# Fitting a nanobody to a DUF4375 protein from Actinoplanes

A binder that covers a mixed surface has to bury its nonpolar groups without stranding the charged and polar ones beside them. This site, on a DUF4375 domain-containing protein from Actinoplanes, poses that problem: its helices and short loops set aromatic and aliphatic side chains among acids, bases, amides and exposed backbone. All structures and binding effects described here are inferred by computation, not observed in experiments.

Target sequence: MADRDVLRDVWNRACEDEGTGVGDRHLSALLLVDGMVQNGGPNHAADSCEPGQIAAAAAAARYFGMGDLAALIEELPTAASDSGDENAEDRLSAAYHRLMPDGERLDAAFAARYDAAPEDFDPVES

Starting nanobody (VHH) sequence: DVQLQESGGGLVQAGGSLRLSCAASGSTSRIGYMGWWRQAPGKEREFVARIAGSGNSYLADSVKGRFTISIDSAENTLALQMNRLKPEDTAVYYCFAHALFNYWGQGTQVTVSS

Computed backbone of the complex, before any changes:
């Protein structure tokens, strides 16, 4: 089981879009889109993120073992401002909340993957 | 290392109002969002509301239109304004914050009498 200080350093590095390992890249991609949803809802994520960023976040969700979240992330573009579908925002907001009611699921998925494959992440300075 | 302290709970009659506060201290710069969960005796915890630093919020259907969640950046406190309270709102209300890990307060009791 990884040290909480190590996990914190890896997470903080990912928030700054740093780190070069495949795990670092996935964590950064997922945190970007999750952050957009938390900060402005599915509409904000859909309007602010490029299609490649959405795809990368979905792939990251799968990497962390959250296939249901990945599928939901792939639906985010339907909440774009130019889609004209007001129901998409409410529907996707409710669905996202159901899968991610707080940070506990993401935190646990990250920690489990780190424990299973620490080589996927750049070393942390002690 | 985030410490959370709730306040503002108490006894109120149905139809009344209460305002809960949650003061965050410690390493608060990485907090992504904060919110409230509640737990009534013998029931599972129930999500109430959350708010991001941007001001974007999400409220449970059961409290939409009655509760308002806000952050006071000048006082670094989370607030939950609860209006038109019902007996089913009776619960211990827990503040939470998500940074790397979820941090939780100790809870504050809200009792709504009929």
């Amino acid at each position: 089981m990884a040290d909480r200080d190590v996990l914190r350093d890896v997470w903080n590095r990912a928030c700054e879009d740093e780190g070069t390992g495949v795990g670092d890249r996935h964590l950064s991609a997922l945190l970007l889109v999750d952050g957009m949803v938390q900060n402005g809802g599915p509409n904000h994520a859909a309007d602010s993120c490029e299609p490649g960023q959405i795809a990368a976040a979905a792939a990251a969700a799968r990497y962390f073992g959250m296939g249901d979240l990945a599928a939901l992330i792939e639906e985010l573009p339907t909440a774009a401002s130019d889609s004209g579908d007001e129901n998409a925002e409410d529907r996707l907001s409710a669905a996202y909340h159901r899968l991610m009611p707080d940070g506990e699921r993401l935190d646990a998925a990250f920690a489990a993957r780190y424990d299973a494959a620490p080589e996927d992440f750049d070393p942390v300075e002690s | 290392d985030v410490q959370l302290q709730e306040s503002g709970g108490g006894l109120v009659q149905a139809g009344g109002s209460l305002r809960l506060s949650c003061a965050a201290s410690g390493s608060t710069s990485r907090i992504g969002y904060m919110g409230w969960w509640r737990q009534a005796p013998g029931k599972e915890r129930e999500f109430v509301a959350r708010i991001a630093g941007s001001g974007n919020s999400y409220l449970a259907d059961s409290v939409k239109g009655r509760f308002t969640i806000s952050i006071d950046s000048a006082e670094n406190t989370l607030a939950l304004q609860m209006n038109r309270l019902k007996p089913e709102d009776t619960a211990v209300y827990y503040c939470f914050a998500h940074a790397l890990f979820n941090y939780w307060g100790q809870g504050t009791q809200v009792t709504v009498s009929s």

Residues are numbered sequentially along each chain, with no antibody numbering scheme. In the starting model, the binder's CDR3 meets the target's R4, R8, W11 and G103, while CDR2 lies against Q38 to G40 and the helix bearing S93, A94 and H97. CDR1 reaches the target's E16, Q38, D102 and G103, and the framework touches its H97 and P101. Each design mutates the incumbent, the best binder so far, and is compared with it.

## L100Y/N102Q

The L100Y/N102Q mutations compromise predicted affinity for the target. In the binder's CDR3, L100 rests on the target's R8 and W11, while N102 only grazes D102 to E104 and D107. The variant has no reliable pose, so its contacts are unknown. Burying a tyrosine hydroxyl could be costly, but the longer amide may also be responsible.

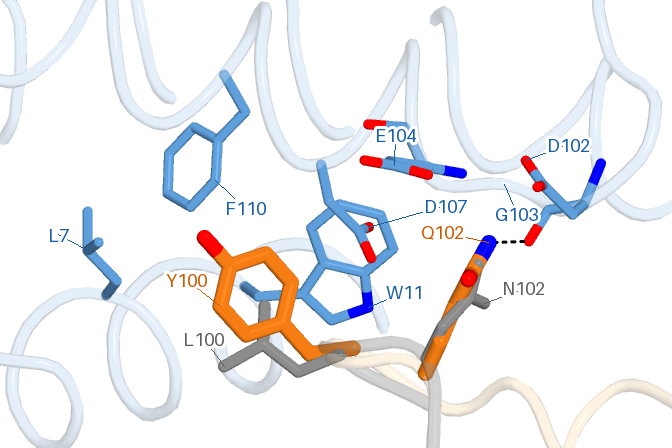
L100Y/N102Q near the target's W11, D102 and D107, with old side chains gray, new ones orange and target residues blue. Here and below, any dashes link polar atoms that lie close in one sampled model; a bond that most other predictions lack is treated as absent in the text.

## Y33L/Y58L

According to the prediction, the Y33L/Y58L variant binds worse than the incumbent. The binder's Y33, in CDR1, lies against the target's Q38 and D102 and hydrogen-bonds to the backbone of D102 and G103. Its Y58, in CDR2, covers the target's S93, A94 and H97. Leucine supplies neither a flat ring nor a hydroxyl, and no dependable complex emerges.

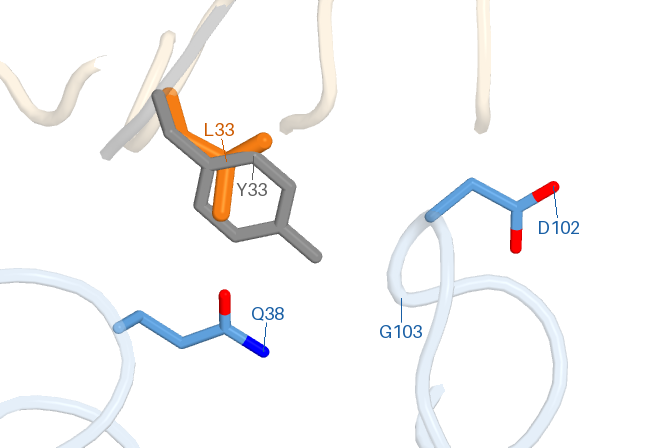
Y33L beside the target's Q38, D102 and G103.

## Y58L/F96A

Between the incumbent and the Y58L/F96A variant, the better predicted binder is the incumbent. The binder again loses its ring over the target's S93, A94 and H97. Its F96, at the base of CDR3, only brushes the target's D102, though it may support the loop. With the pose uncertain, the two losses cannot be separated.

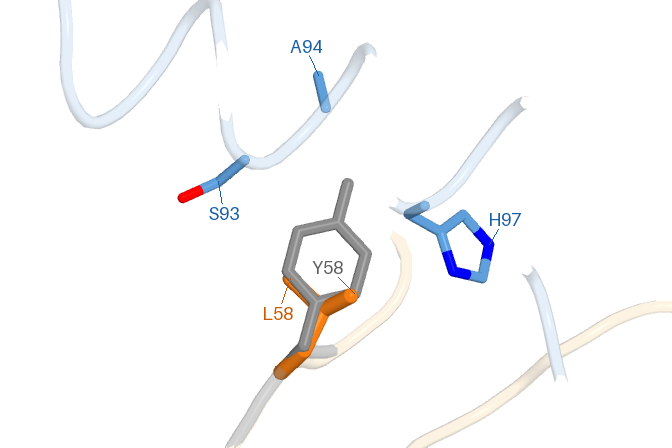
Y58L, laid onto the earlier design's pose, with the target's S93, A94 and H97.

## Y33M/N56G

Where Y33M/N56G is made, predicted affinity slips. Methionine cannot reproduce the hydrogen bonds from the binder's Y33 to the target's backbone. In CDR2, N56 bonds to the backbone of the target's Q38 and leans on N39 and G40; glycine removes that side chain and may loosen the loop. The variant finds no settled placement.

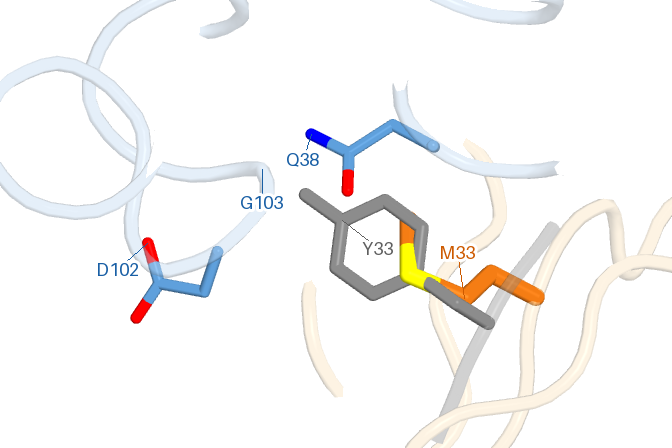
Y33M beside the target's Q38, D102 and G103.

## Y58M

With Y58M, predicted binding deteriorates relative to the incumbent. This mutation stands alone, so the effect belongs to position 58, although the new pose is too uncertain to read. The target's S93, A94 and H97 probably suit a broad, rigid ring better than a flexible chain, an inference consistent with both leucine variants.

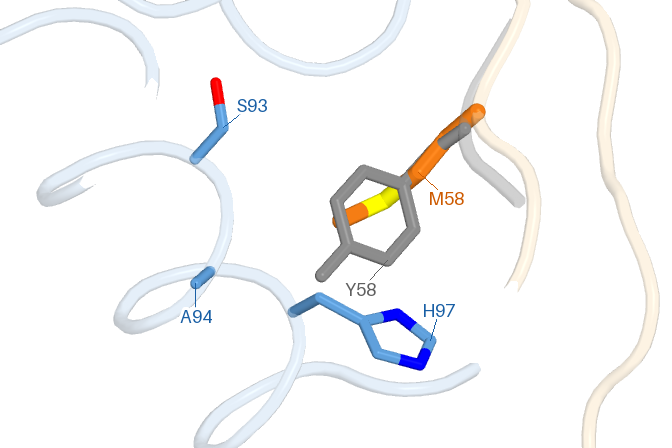
Y58M against the target's S93, A94 and H97.

## R30I/H98Y

If R30I/H98Y is introduced, binding is expected to weaken. The binder's R30, in CDR1, forms a salt bridge with the target's E16, which isoleucine cannot do. In CDR3, H98 sits against the target's G103, where tyrosine would need more room. Either change could account for the lack of a credible pose.

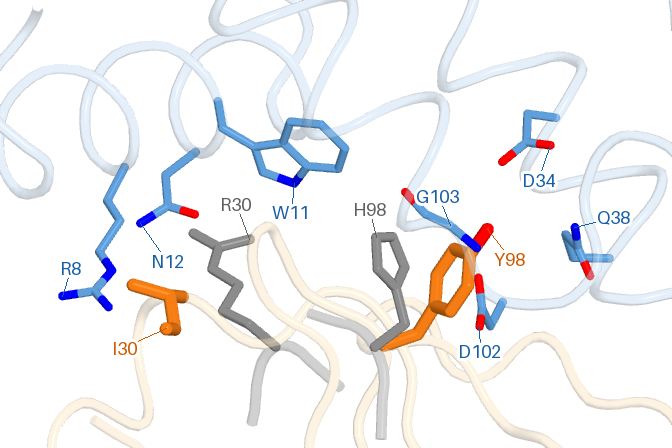
R30I/H98Y amid the target's W11, N12, D102 and G103.

## L100F/Y103R

The L100F/Y103R mutations lower predicted affinity. Phenylalanine replaces the binder's leucine on the target's R8 and W11. The binder's Y103 has only glancing contact with the target's R4, and an arginine there could bring like charges together. No trustworthy pose results, and the pair gives no verdict on phenylalanine alone.

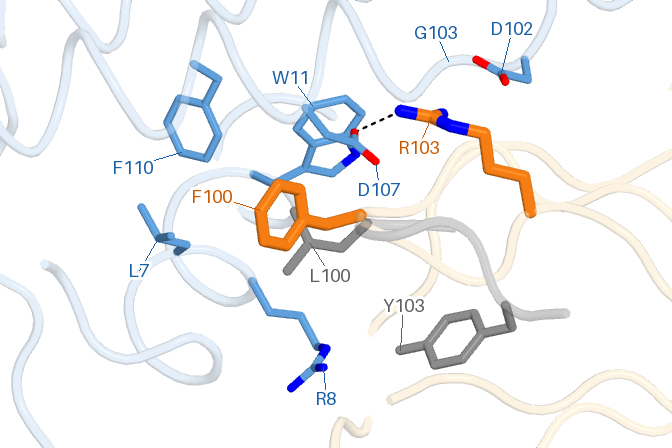
L100F/Y103R near the target's L7, R8, W11 and F110.

## H98N/N102S

The H98N/N102S variant is predicted to bind less well than the incumbent. Both mutations shrink CDR3 side chains near the target's G103, which H98 touches and N102 skims. They may leave this part of the interface underfilled, but the model cannot place the variant firmly enough to tell.

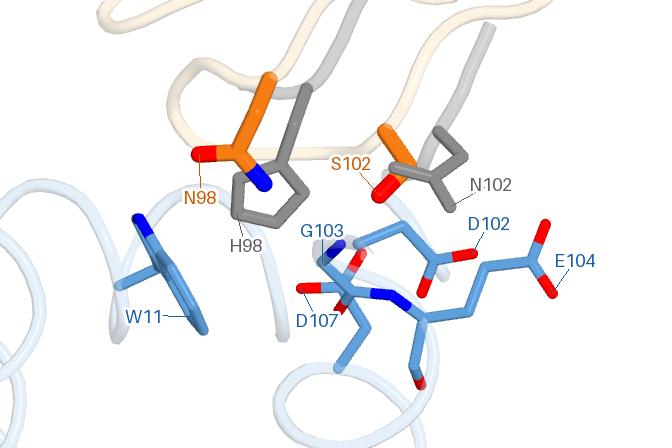
H98N/N102S near the target's D102, G103 and D107.

## L100M

Of the incumbent and the L100M variant, the better predicted binder is the variant. Methionine keeps leucine's contacts with the target's R8 and W11 and also reaches D107 and F110. Its longer, unbranched chain apparently fills more of the space between these helices, and its polarizable sulfur suits aromatic neighbors. In this model the binder's H98 also touches the target's W11 and hydrogen-bonds to D107. L100M is carried forward in the new incumbent.

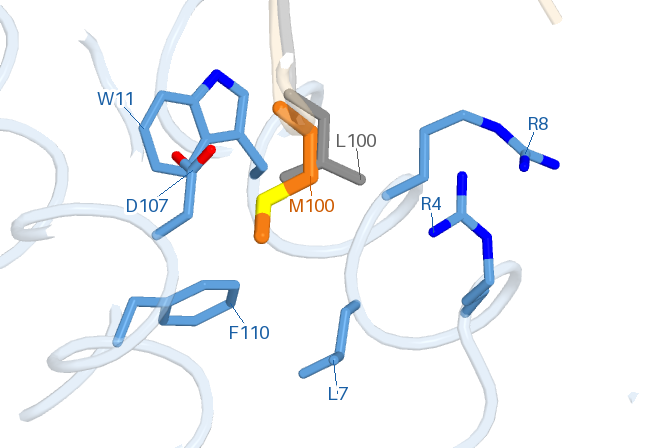
L100M among the target's R8, W11, D107 and F110.

## R30H/H98N

Where R30H/H98N is made, predicted affinity falls steeply. The binder's R30 now lies along the target's N12 as well as pairing with E16; histidine is shorter and mostly uncharged. Asparagine at 98 may fall short of the target's W11 and D107. Interactions with both acids are thus at risk, and no reliable pose remains.

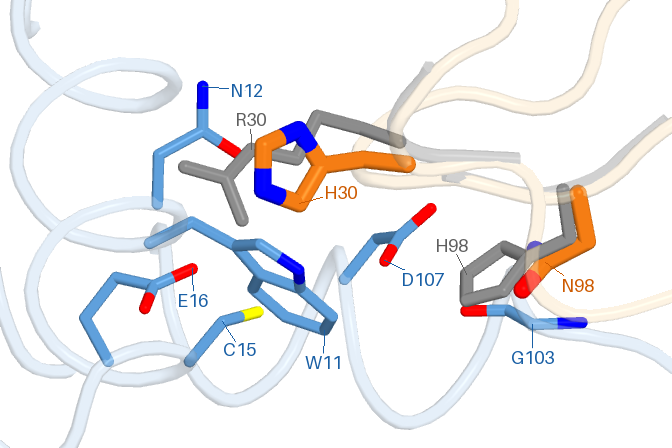
R30H/H98N with the target's W11, N12, E16 and D107.

## S54L/F101E

With S54L/F101E, predicted binding deteriorates sharply. The binder's S54, in CDR2, hydrogen-bonds to the backbone of the target's N39, which leucine's side chain cannot do. Its F101, in CDR3, rests on the target's R4. Glutamate might seem a natural partner for that arginine, but it gives up the ring and brings negative charge near the target's D107. The pose is unresolved, leaving both explanations open.

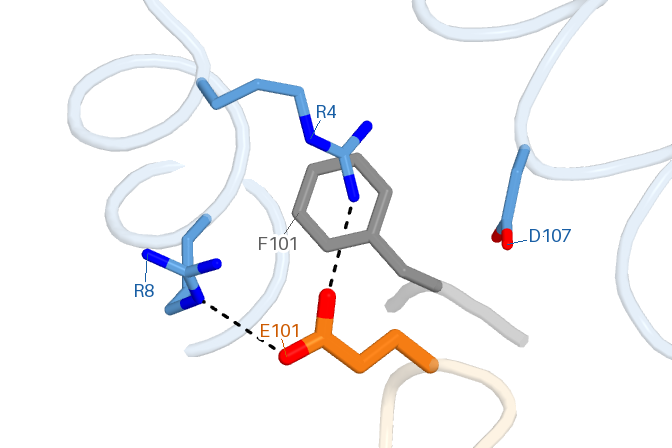
F101E near the target's R4, R8 and D107.

## R50N/F101D

If R50N/F101D is introduced, binding is expected to weaken greatly. The binder's R50, in CDR2, hydrogen-bonds to the target's Q38 and H97, a span probably beyond asparagine. Aspartate again substitutes an acid for the ring on the target's R4. Whatever attraction this offers, the variant has no convincing pose.

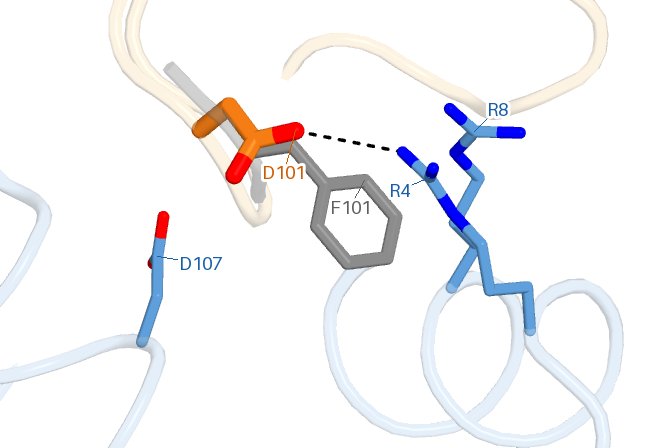
F101D near the target's R4, R8 and D107.

## R50T/H98Q

The R50T/H98Q mutations severely compromise predicted affinity. Threonine has even less reach toward the target's Q38 and H97. Glutamine at 98 could still donate a hydrogen bond to the target's D107, but lacks histidine's ring against W11. The complex is poorly defined, and neither mutation can be singled out.

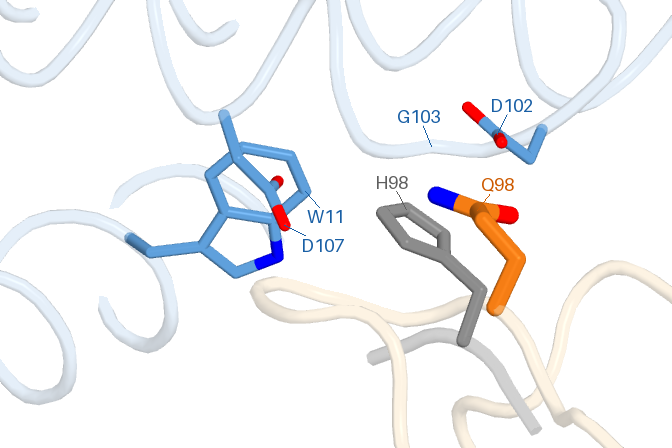
H98Q with the target's W11, G103 and D107.

## H98F/N102Q

According to the prediction, the H98F/N102Q variant binds far worse than the incumbent. Phenylalanine keeps a ring at the binder's position 98 but offers no donor to the target's D107. Glutamine lengthens the binder's N102, which now rests on the target's D102. An unpartnered acid or crowding could explain why no stable placement is found.

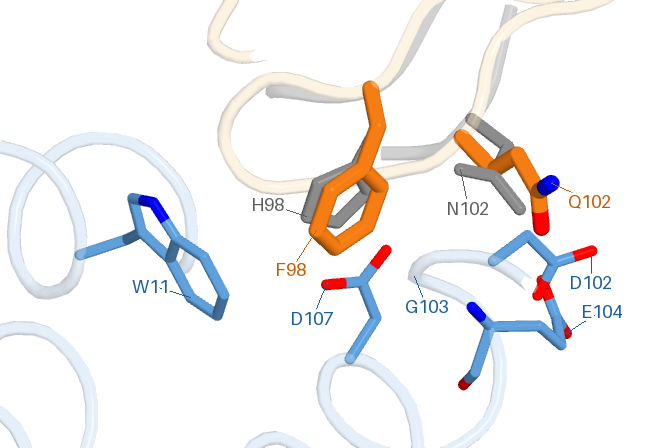
H98F/N102Q, laid onto the earlier design's pose, near the target's W11, D102 and D107.

## Y33M/F96I

Between the incumbent and the Y33M/F96I variant, the better predicted binder is the incumbent, by a wide margin. The binder's Y33 and F96 both lie against the target's D102, and Y33 also touches Q38 and bonds to the G103 backbone. Removing both rings may undermine the seat for this target loop, though the variant gives no usable pose.

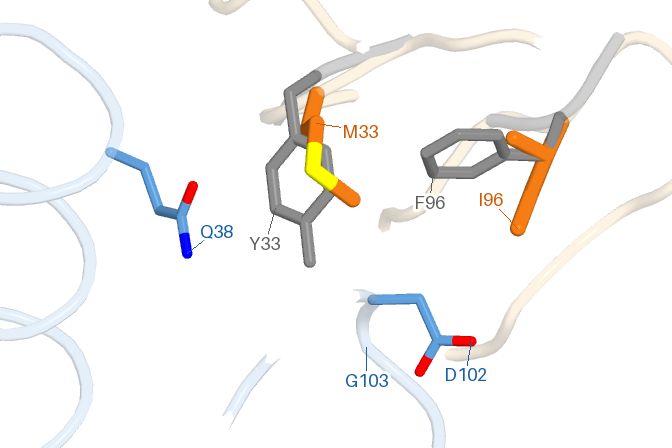
Y33M/F96I beside the target's Q38, D102 and G103.

## A99N

Where A99N is made, predicted affinity drops heavily. The binder's A99, in CDR3, scarcely meets the target's W11 and D107, and the variant cannot be placed with confidence, so contacts do not explain the loss. A larger polar group may crowd the site or alter the loop's shape.

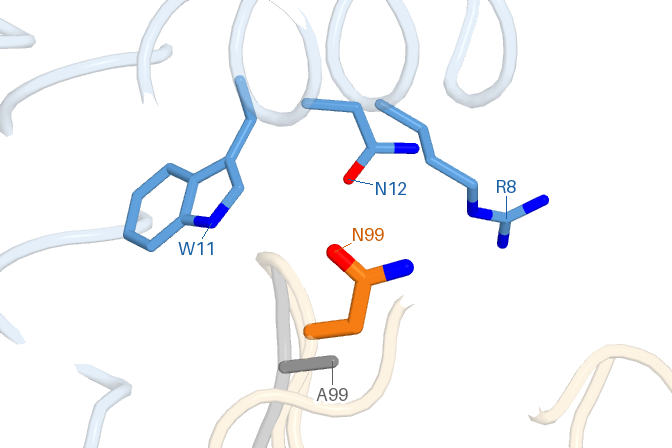
A99N near the target's R8, W11 and N12.

## H98R/F101W

With H98R/F101W, predicted binding improves. The binder's R98 turns histidine's hydrogen bond to the target's D107 into a salt bridge. It gives up contact with W11 but stays against G103 and bonds to its backbone. W101 presents a larger ring to the target's R4, and the binder's N102 gains a hydrogen bond to the target's D102 backbone.

There are costs: the binder's R30 leaves the target's N12, and Y33 loses both its D102 contact and its bond to G103. Charge pairing is an attractive explanation for the net gain, but neither mutation is tested alone. Both join M100 in the new incumbent.

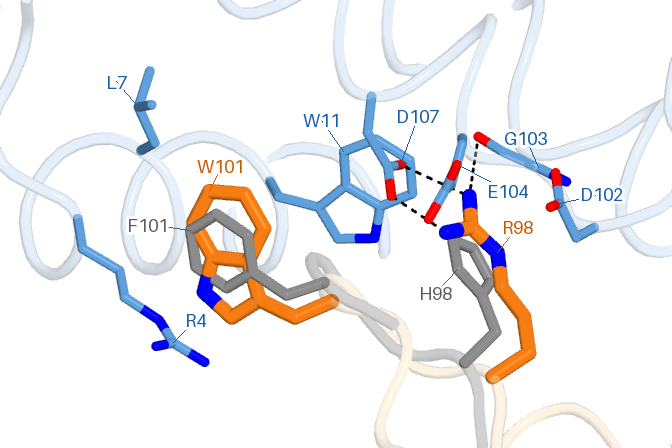
H98R/F101W with the target's R4, G103 and D107.

## A52I

If A52I is introduced, binding is expected to weaken markedly. The binder's A52, in CDR2, sits against the target's N39, which S54 and N56 also touch. A bulky, branched side chain probably does not fit in that close arrangement, although no dependable pose is available to confirm a clash.

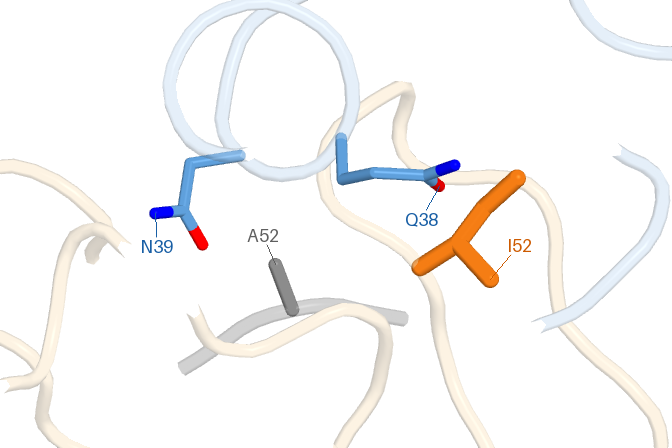
A52I beside the target's Q38 and N39.

## G32M/M100F

The G32M/M100F mutations boost predicted affinity. In the incumbent, the binder's M100 retains contact with the target's W11 and F110; phenylalanine extends this to L7, R8 and D107. In CDR1, G32 has no consistent target contact, and M32 only grazes W11. The binder's R30 returns to the target's N12, while W101 now lies against D107 and hydrogen-bonds to it through its own backbone.

The contacts point toward the new ring, but M32 may help shape the loops, and the credit cannot be divided. The earlier loss with L100F/Y103R may therefore reflect the partner mutation or the different CDR3 around it. Both mutations are kept.

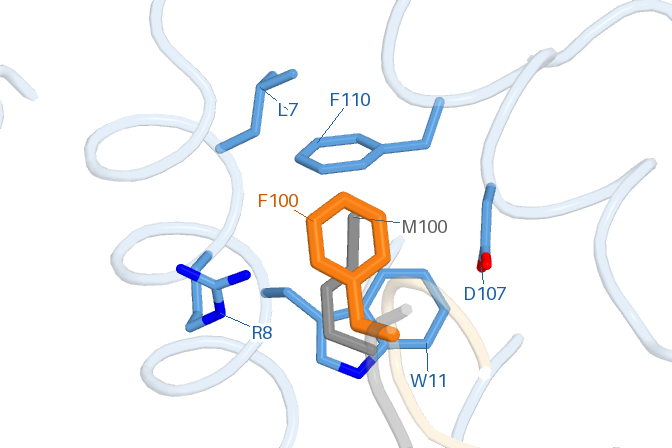
M100F among the target's L7, R8, W11, D107 and F110.

## The resulting binder

The best design overall carries G32M/H98R/L100F/F101W. It is predicted to bind far better than the starting nanobody, and its interface is modelled with confidence.

Final sequence: DVQLQESGGGLVQAGGSLRLSCAASGSTSRIMYMGWWRQAPGKEREFVARIAGSGNSYLADSVKGRFTISIDSAENTLALQMNRLKPEDTAVYYCFARAFWNYWGQGTQVTVSS

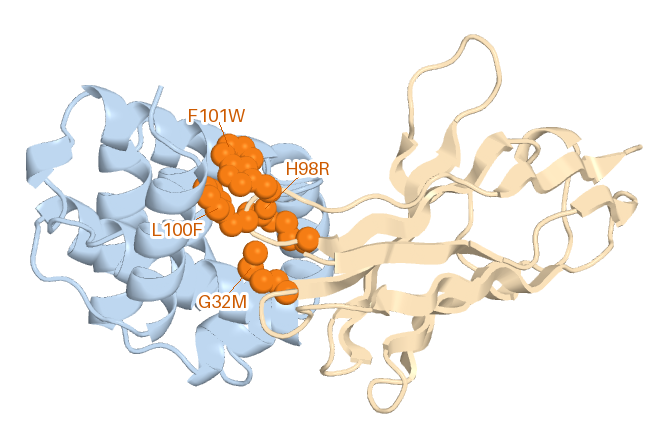
The whole final complex, with the target pale blue, the binder pale orange and side chains that differ from the start as orange spheres.

## What this target asks of a binder

The predictions favor a CDR3 that combines nonpolar bulk with a well-placed positive charge. Binder position 100 fills the space around the target's W11 and F110: methionine improves on leucine, and phenylalanine serves in the best design. Beside it, the favored combination has arginine at 98 for the target's D107 and G103, and tryptophan at 101 against R4.

The rest of the modelled interface favors keeping what the binder already has. R30 pairs with the target's E16, R50 bonds to H97, and S54 and N56 flank N39. Aromatic side chains cover much of the remainder, with the binder's Y58 on the target's S93, A94 and H97, F47 on H97, W37 on P101, Y33 on Q38 and F96 on D102.

The clearest changes to avoid, each predicted to weaken binding on its own, are isoleucine at 52, asparagine at 99 and methionine in place of the ring at 58. Acids at 101, neutral replacements at 98, and loss of R30, Y33 or R50 are also disfavored, but only in paired mutations, so their individual costs remain uncertain.